# Minibinder against a DinB superfamily protein from Flavobacteriaceae

Target, a DinB superfamily protein: MFHKDPTITFKRRSEKWYYDLQSYSTEKLYHKPLTNQWCLAELYDHIIRVAKTYQLPNFQKCIEGDIKKGKGKNSIAYLIFDLNIVPSRSIKMESFPAKIVSDFTPEVLEREALENKFKEFITETLSKETLIKHSDKALKHHHPFFGMINAAEWFSLIEIHMRHHERQKKRLELITNKKTL

Starting binder: DDDDFESKEDLEDLMDREIDNFFKKLLKEYDKYEKEYKKNGSSSGGSEYAKVLEQLAALAAFWTEQ

The two are predicted to dock like this:
């Protein structure tokens, strides 16, 4: 599991998420547990938005970018990237200034649009495989929290972020399975 | 390099605390530098403000939930 190909890891998780998405009833997909909480459709769009607006652009800067030799990644980054430990706690989006989270805030898309968007997201993300495979691990781009991380590490944040949300995804799936009672 | 479940939970708790502390620090800095930026309307405080915005975006991109 450690130092595994991040493309294989992403493919496995994203294809499972895509299969799940196709299987949800309309009720399950759009049910909001509370008015201020995401439904499954919003969670899926959130994953796409973060990857497209933050993780993939920074991955690309690492591929194209400058060699910053500075200090490597910090000890928290080591736990996440090398030891594969993903923290379970979340910070509520409401706690951030609105302008910080606006790009990451999901929309409620119609089912066909969401399924197409998620499939395109998978295809586009997997298209980076050759870039990762041939990337020089000495090429790094600064992450404001983790420090200097390489292209494979920037790419792996997409799947790590999905894992961070796995508990939320399961809660949302189970809520509508409880019929009456 | 396997962790036992108690050691893994301790490491998860450590990460959660470090992230929380970092976030609280950033919110204080955000409040400070946003006020300086608005008051001055110039780039004199802008680099510190931009840094804080980047750091908040990094946390938001990874650790948020709603």
């Amino acid at each position: 599991m450690f130092h595994k190909d991040p493309t294989i890891t992403f493919k496995r998780r994203s294809e499972k998420w895509y299969y799940d998405l196709q299987s949800y009833s309309t009720e399950k997909l759009y049910h909001k547990p509370l008015t201020n909480q995401w439904c499954l459709a919003e969670l899926y769009d959130h994953i796409i938005r973060v990857a497209k607006t933050y993780q993939l652009p920074n991955f690309q800067k690492c591929i194209e970018g400058d060699i910053k030799k500075g200090k490597g990644k910090n000890s928290i980054a080591y736990l996440i990237f090398d030891l594969n430990i993903v923290p379970s706690r979340s910070i509520k989006m409401e706690s951030f200034p609105a302008k910080i989270v606006s790009d990451f805030t999901p929309e409620v898309l119609e089912r066909e649009a969401l399924e197409n968007k998620f499939k395109e997201f998978i295809t586009e993300t997997l298209s980076k495989e050759t870039l990762i495979k041939h990337s020089d691990k000495a090429l790094k781009h600064h992450h404001p929290f983790f420090g200097m991380i390489n292209a494979a590490e920037w790419f792996s944040l997409i799947e790590i972020h999905m894992r961070h949300h796995e508990r939320q995804k399961k809660r949302l799936e189970l809520i509508t399975n409880k019929k009456t009672l | 390099d396997d962790d036992d479940f108690e050691s893994k939970e301790d490491l998860e708790d450590l990460m959660d605390r470090e992230i929380d502390n970092f976030f609280k620090k950033l919110l204080k800095e955000y409040d400070k530098y946003e006020k300086e930026y608005k008051k001055n309307g110039s780039s004199s405080g802008g680099s510190e403000y931009a840094k804080v915005l980047e750091q908040l975006a990094a946390l938001a991109a990874f650790w948020t939930e709603q």

The structures, contacts and binding effects on this page all came from computation; none of them was measured in the laboratory.

## 1. Y49E

Binding to the target was examined for the Y49E variant, and the predicted result was parity with the working design, which stayed as it was. Tyr49, in the binder's second helix, had made a hydrogen bond to the target's Lys99. Glu49 made no steady contact with the target, although its negative charge could in principle have suited a lysine. The likely reading is that the tyrosine's hydrogen bond had added little.

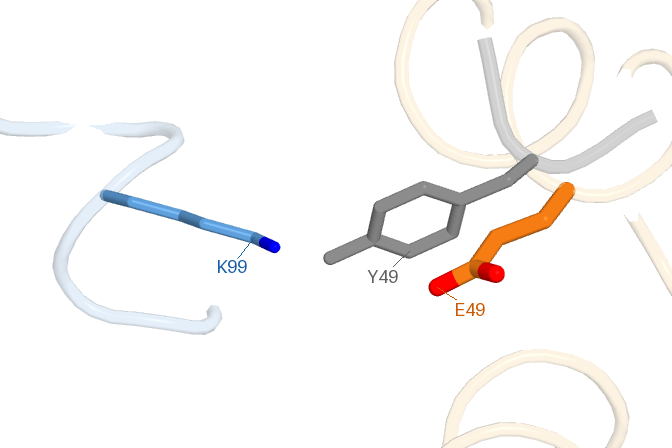
Y49E on the binder, with the old side chain in gray, the new one in orange and the target's Lys99 in blue. The close-ups each come from a single predicted structure, whose polar contacts are dashed; the text goes by what most predictions agree on, which may be fewer bonds.

## 2. L11E, D16P, L53Y, L59F

The predicted effect of L11E, D16P, L53Y and L59F together on binding was negative, so none was kept. In helix 1, Leu11 had packed on the target's Leu79 and Ile85, while Glu11 only grazed Ser88. Asp16 had lain against Arg89, and Pro16 lost that contact. In helix 2, Tyr53 kept Ile100 and added a hydrogen bond to the backbone of Lys99, and Phe59 added Ile91 to Phe96 and Phe145. A plausible reason is that a charged side chain at 11 suited the nonpolar Leu79 and Ile85 poorly, but the four swaps were not separated.

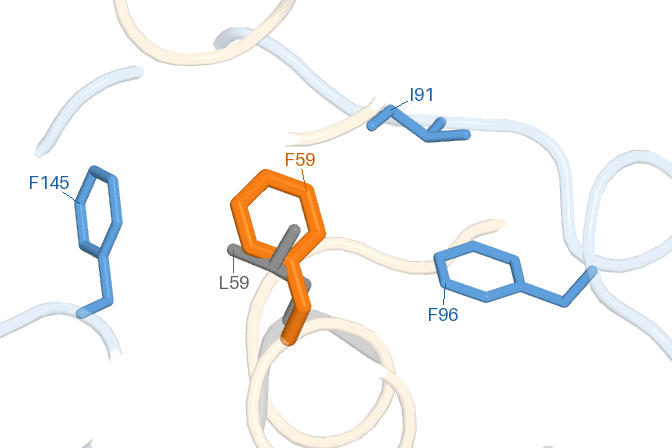
L59F on the binder, with the target's Ile91, Phe96 and Phe145.

## 3. L11N, E12N, A58T

L11N, E12N and A58T together made the binder bind the target much worse, according to the prediction, and the working design was unchanged. Asn11 still touched Leu79 and Ile85, but its polar amide was probably a poorer partner for them than leucine. Asn12, next to it in helix 1, made only faint contacts. In helix 2, Thr58 kept Ala58's contact with Pro144 and gained His143 and a hydrogen bond to Tyr54. Elsewhere, the binder's Glu65 lost its salt bridge with the target's Arg171. Which swap did the damage was not resolved.

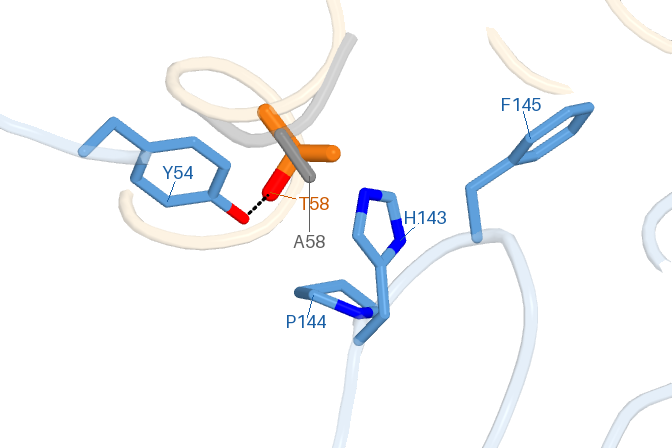
A58T on the binder, with the target's Tyr54, His143, Pro144 and Phe145.

## 4. L53A, Q55A, L56N

Next came L53A, Q55A and L56N, a helix 2 combination predicted to worsen binding badly; it was dropped. Leu53 had packed on the target's Ile100, which Ala53 hardly reached. Ala55 kept Gln55's contact with Pro144. Leu56 had covered Phe96, Pro97 and Ile100, and Asn56 held only Ile100. The loss may reflect a shorter, polar side chain replacing leucine at 56 on a nonpolar patch, though the swaps were tested only together.

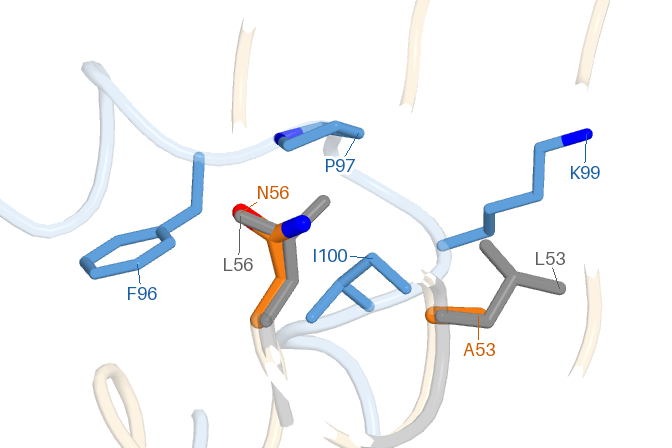
L56N and L53A on the binder, with the target's Phe96, Pro97, Lys99 and Ile100.

## 5. I19Y, L56M, A60S, F62V

The predicted affinity conferred by I19Y, L56M, A60S and F62V trailed that of the working design, which was retained. Tyr19, in helix 1, kept Phe145 and added Ile91. In helix 2, Met56 and Ser60 held the same partners as the residues they replaced. The largest change was at 62: Phe62 had packed on the target's Leu157, Ile160 and His161, whereas Val62 met only Phe146. The smaller side chain probably filled that site less well, but its share of the loss was not isolated.

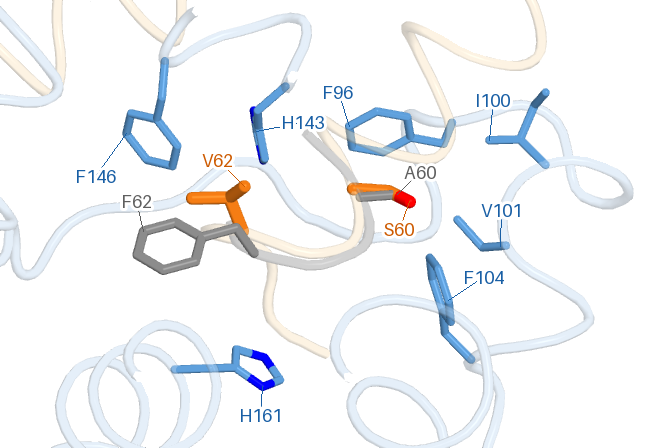
F62V and A60S on the binder, with the target's Phe96, Ile100, Val101, Phe104, His143, Phe146 and His161.

## 6. L59V

Binding was examined for the L59V variant, and the predicted result was a gain over the working design. Val59 was carried forward. In helix 2, Leu59 had packed on the target's Phe96 and Phe145; Val59 kept only Phe96. Nearby, Ala61 gained a backbone hydrogen bond to His161 and Phe62 gained contact with His164, while Leu56 and Thr64 lost Phe96. The contacts did not clearly explain the gain, though a smaller nonpolar side chain evidently sufficed here in the model.

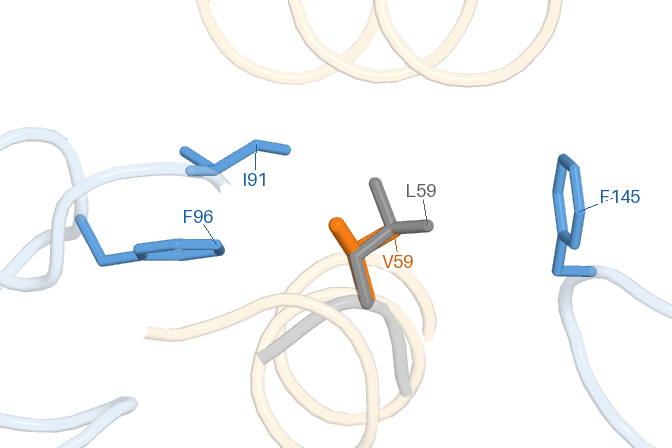
L59V on the binder, with the target's Ile91, Phe96 and Phe145.

## 7. E54N

The predicted effect of E54N on binding was neutral, and Glu54 stayed. This helix 2 residue had only brushed the target's Pro144. Asn54 brushed Pro144 and Tyr54, no more firmly. With so little contact before or after, trading a charged side chain for a neutral polar one probably had little to act on.

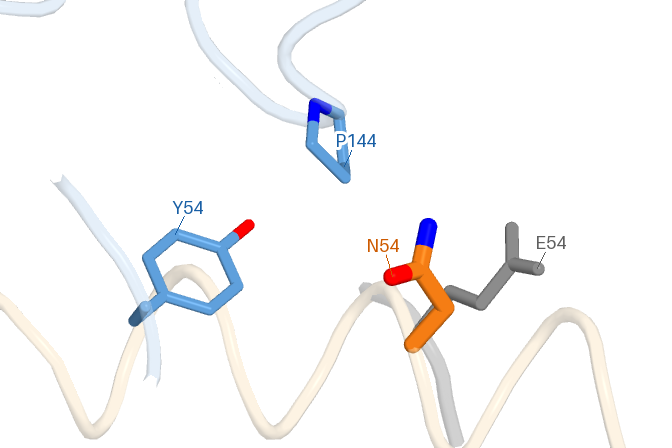
E54N on the binder, with the target's Tyr54 and Pro144.

## 8. L11A, E12R, F23H, W63F

L11A, E12R, F23H and W63F together made the binder bind the target no differently, by prediction, and none was adopted. In helix 1, Ala11 kept Leu79 but lost Ile85. Arg12 packed on Ile85 and Pro87 and hydrogen-bonded to the backbone of Val86, and His23 kept Ile91 and Phe96 but lost Ser95. Near the end of helix 2, Phe63 kept the backbone pairing with Ile91 and the contact with Phe145 that Trp63 had made. Phenylalanine's aromatic ring may have been enough there, though gains and losses among the four could have cancelled.

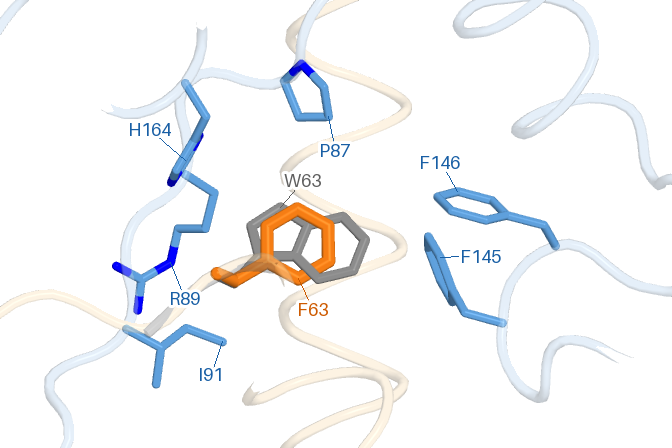
W63F on the binder, with the target's Pro87, Arg89, Ile91, Phe145, Phe146 and His164.

## 9. D16I, E18D, L53K

Consider D16I, E18D and L53K, which together were predicted to worsen binding and were not kept. In helix 1, Ile16 still packed on the target's Arg89 and added Pro87, while Asp18 kept Glu18's contact with Ile76. In helix 2, Lys53 stayed on Ile100. Contacts alone did not account for the loss. One possible factor was that Ile16 took away a negative charge beside the positive Arg89.

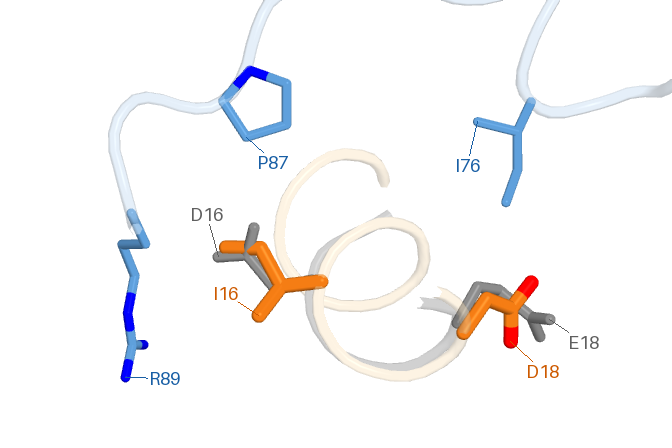
D16I and E18D on the binder, with the target's Ile76, Pro87 and Arg89.

## 10. A57M, A58L, F62Y

The predicted affinity conferred by A57M, A58L and F62Y, all in helix 2, fell far short of the working design's, and they were discarded. Met57 packed on the target's Ile100, Asp103 and Phe104, where Ala57 had made only faint contacts, and Leu58 added Tyr54 to Pro144. Phe62 had packed on Pro87, Leu157, Ile160 and His164; Tyr62 kept only Leu157 and turned to Val50 and Gln55. Larger side chains may have disturbed the packing, since Trp63 also lost Ile91 and Phe145, but no single swap could be blamed.

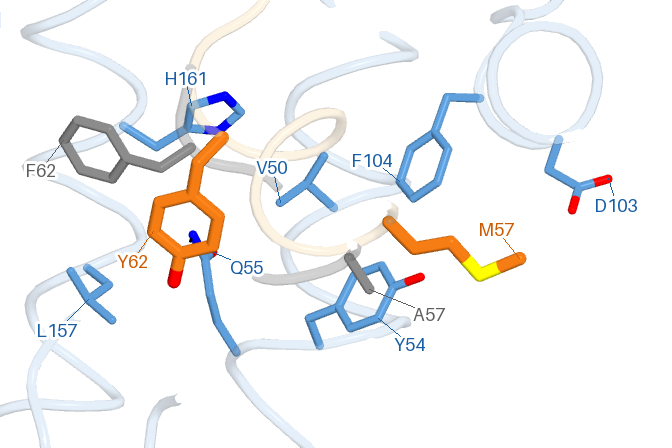
F62Y and A57M on the binder, with the target's Val50, Tyr54, Gln55, Asp103, Phe104, Leu157 and His161.

## 11. A61K

Binding was examined for the A61K variant, and the predicted result was a large loss relative to the working design, so Ala61 stayed. Both residues packed on the target's Tyr54 and Phe104, but the backbone hydrogen bond from position 61 to His161 disappeared with lysine. Phe62 also lost His164, and Trp63 lost Ile91. A long, charged side chain was probably hard to accommodate against two aromatic residues. Here a single swap carried the whole effect.

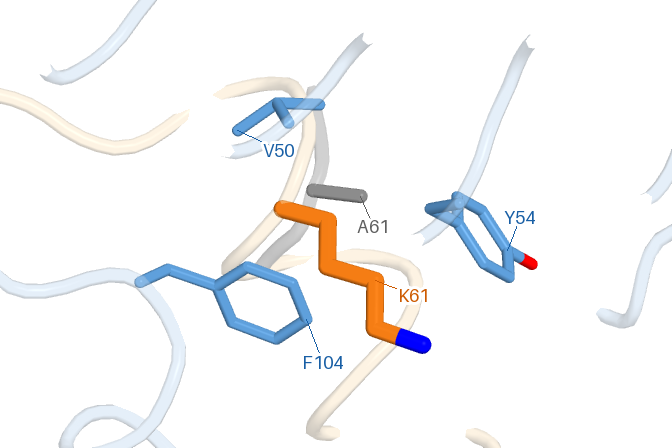
A61K on the binder, with the target's Val50, Tyr54 and Phe104.

## 12. E12R, A57T, Q66G

The predicted effect of E12R, A57T and Q66G together on binding was positive, and all three were carried forward. Glu12 had barely touched the target; Arg12 packed on Pro87 and Ser88 and hydrogen-bonded to the backbone of Val86. Thr57, in helix 2, packed on Tyr54 and Phe104. In the end loop, Gln66 had made several hydrogen bonds around Asn36, Trp38 and Gln168, and Gly66 left only faint contacts. The new contacts at 12 and 57 may have outweighed that loss, but the shares were not separated.

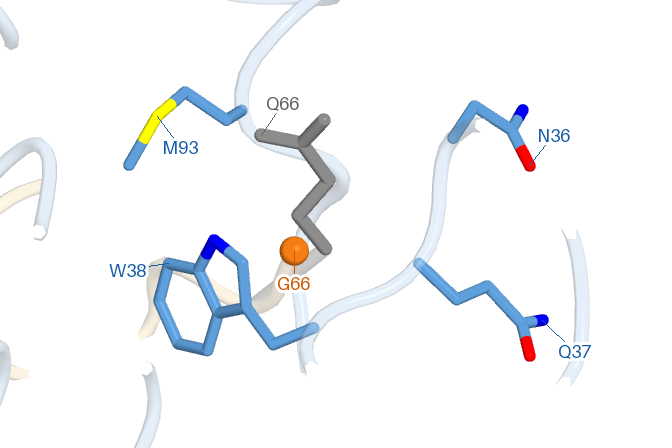
Q66G on the binder, with the target's Asn36, Gln37, Trp38 and Met93.

## 13. A58E, F62K, E65K

A58E, F62K and E65K together made the binder bind the target much worse, by prediction, and the working design was kept. The model could not place this variant reliably, so its new contacts could not be read. Before the swaps, Ala58 had packed on Pro144, Phe62 had sat among Pro87, Leu157, Ile160 and His164, and Glu65 had formed a salt bridge with Arg171. E65K would put a positive charge near that arginine, a likely but unisolated problem.

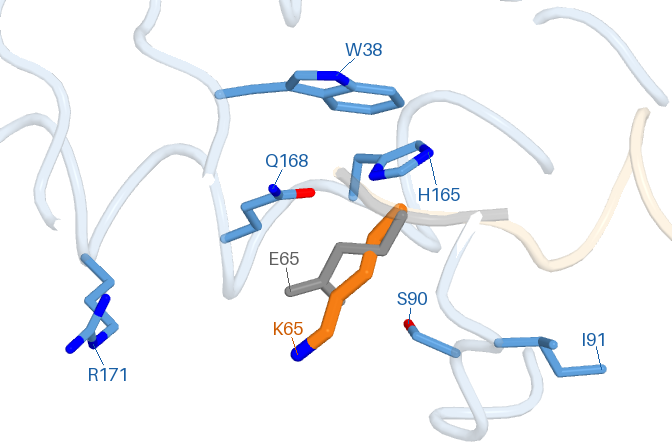
E65K on the binder, with the target's Trp38, Ser90, Ile91, His165, Gln168 and Arg171.

## 14. L14W, I19A, W63F, T64A

Then came L14W, I19A, W63F and T64A, a combination predicted to improve binding; all four joined the working design. In helix 1, Leu14 had made no steady contact, while Trp14 packed on the target's Ile76 and Leu79. Ala19 kept Phe145. Phe63 retained Pro87, Arg89, Ile91 and Phe145 but not Phe146, and Ala64 kept Met93 and added Phe96. The large nonpolar surface of Trp14 may have helped, though the gain belonged to the group.

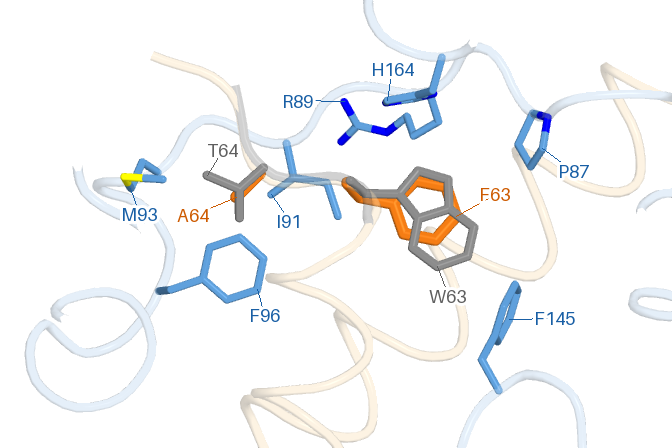
W63F and T64A on the binder, with the target's Pro87, Arg89, Ile91, Met93, Phe96, Phe145 and His164.

## 15. L53E

The predicted affinity conferred by L53E equalled that of the working design, and Leu53 stayed. Glu53 kept the contact with the target's Ile100 and added a salt bridge with Lys99. The opposite charges matched, yet the extra pairing seemingly brought no net benefit.

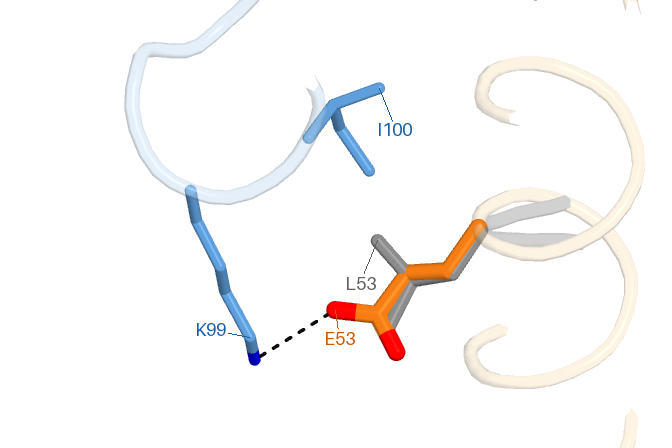
L53E on the binder, with the target's Lys99 and Ile100.

## 16. D16T, A58H, V59T, F63L

Binding was examined for the variant with D16T, A58H, V59T and F63L, and the predicted result was a large loss relative to the working design. None was kept. Asp16 had hydrogen-bonded to Ser88 and to the backbone of Ser88 and Arg89; Thr16 only packed on Arg89. His58 gained a hydrogen bond to Tyr54, and Thr59 still met Phe96. Leu63 kept the backbone pairing with Ile91 but lost Arg89 and Phe145. Losing the acid at 16 and the aromatic ring at 63 may both have hurt, but the swaps were not tested apart.

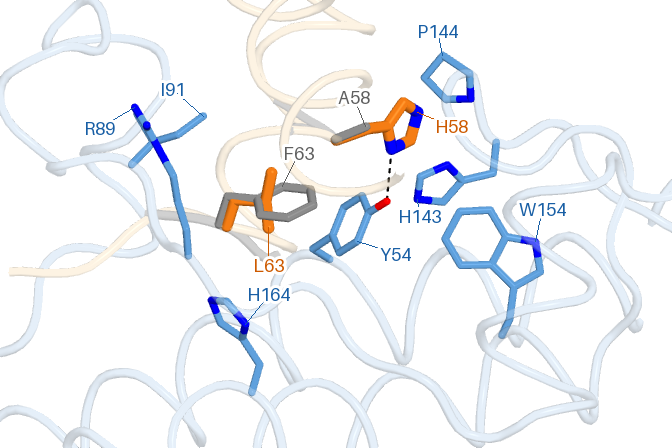
F63L and A58H on the binder, with the target's Tyr54, Arg89, Ile91, His143, Pro144, Trp154 and His164.

## Final design

The best design overall was the one reached with L14W, I19A, W63F and T64A, which also carried L59V, E12R, A57T and Q66G. It was predicted to bind far better than the starting binder.

Final binder: DDDDFESKEDLRDWMDREADNFFKKLLKEYDKYEKEYKKNGSSSGGSEYAKVLEQLTAVAAFFAEG

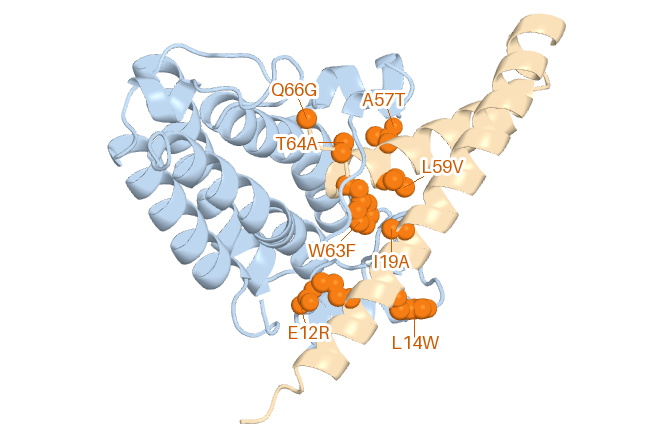
The whole final complex, with the target in pale blue, the binder in pale orange, and the side chains that differ from the start as orange spheres.

## What this target wants from a binder

The predictions favor a nonpolar face on helix 1, with leucine at 11 and tryptophan at 14 against the target's Leu79 and its neighbors. They also favor aspartate at 16, near Ser88 and Arg89: proline, isoleucine and threonine there all came in losing groups. Arginine at 12 appeared in one neutral and one improved group, so it looks compatible rather than proven.

On helix 2, the clearest lessons come from single swaps: valine at 59 was favored over leucine, and alanine at 61 strongly over lysine. Alanine at 58 also looks worth keeping, since every replacement came in a group that lost badly. Phenylalanine suits 62, and an aromatic residue suits 63, where tryptophan and phenylalanine both served. Leucine at 56 and glutamate at 65, facing Arg171, are sensible to retain, with less certainty. Positions 49, 53 and 54 tolerated the single swaps tried, so they offer some freedom.

What to avoid is lysine at 61 and, more tentatively, polar or charged side chains at 11, smaller or polar replacements at 62, and positive charge at 65. An added hydrogen bond or salt bridge did not by itself predict a better design.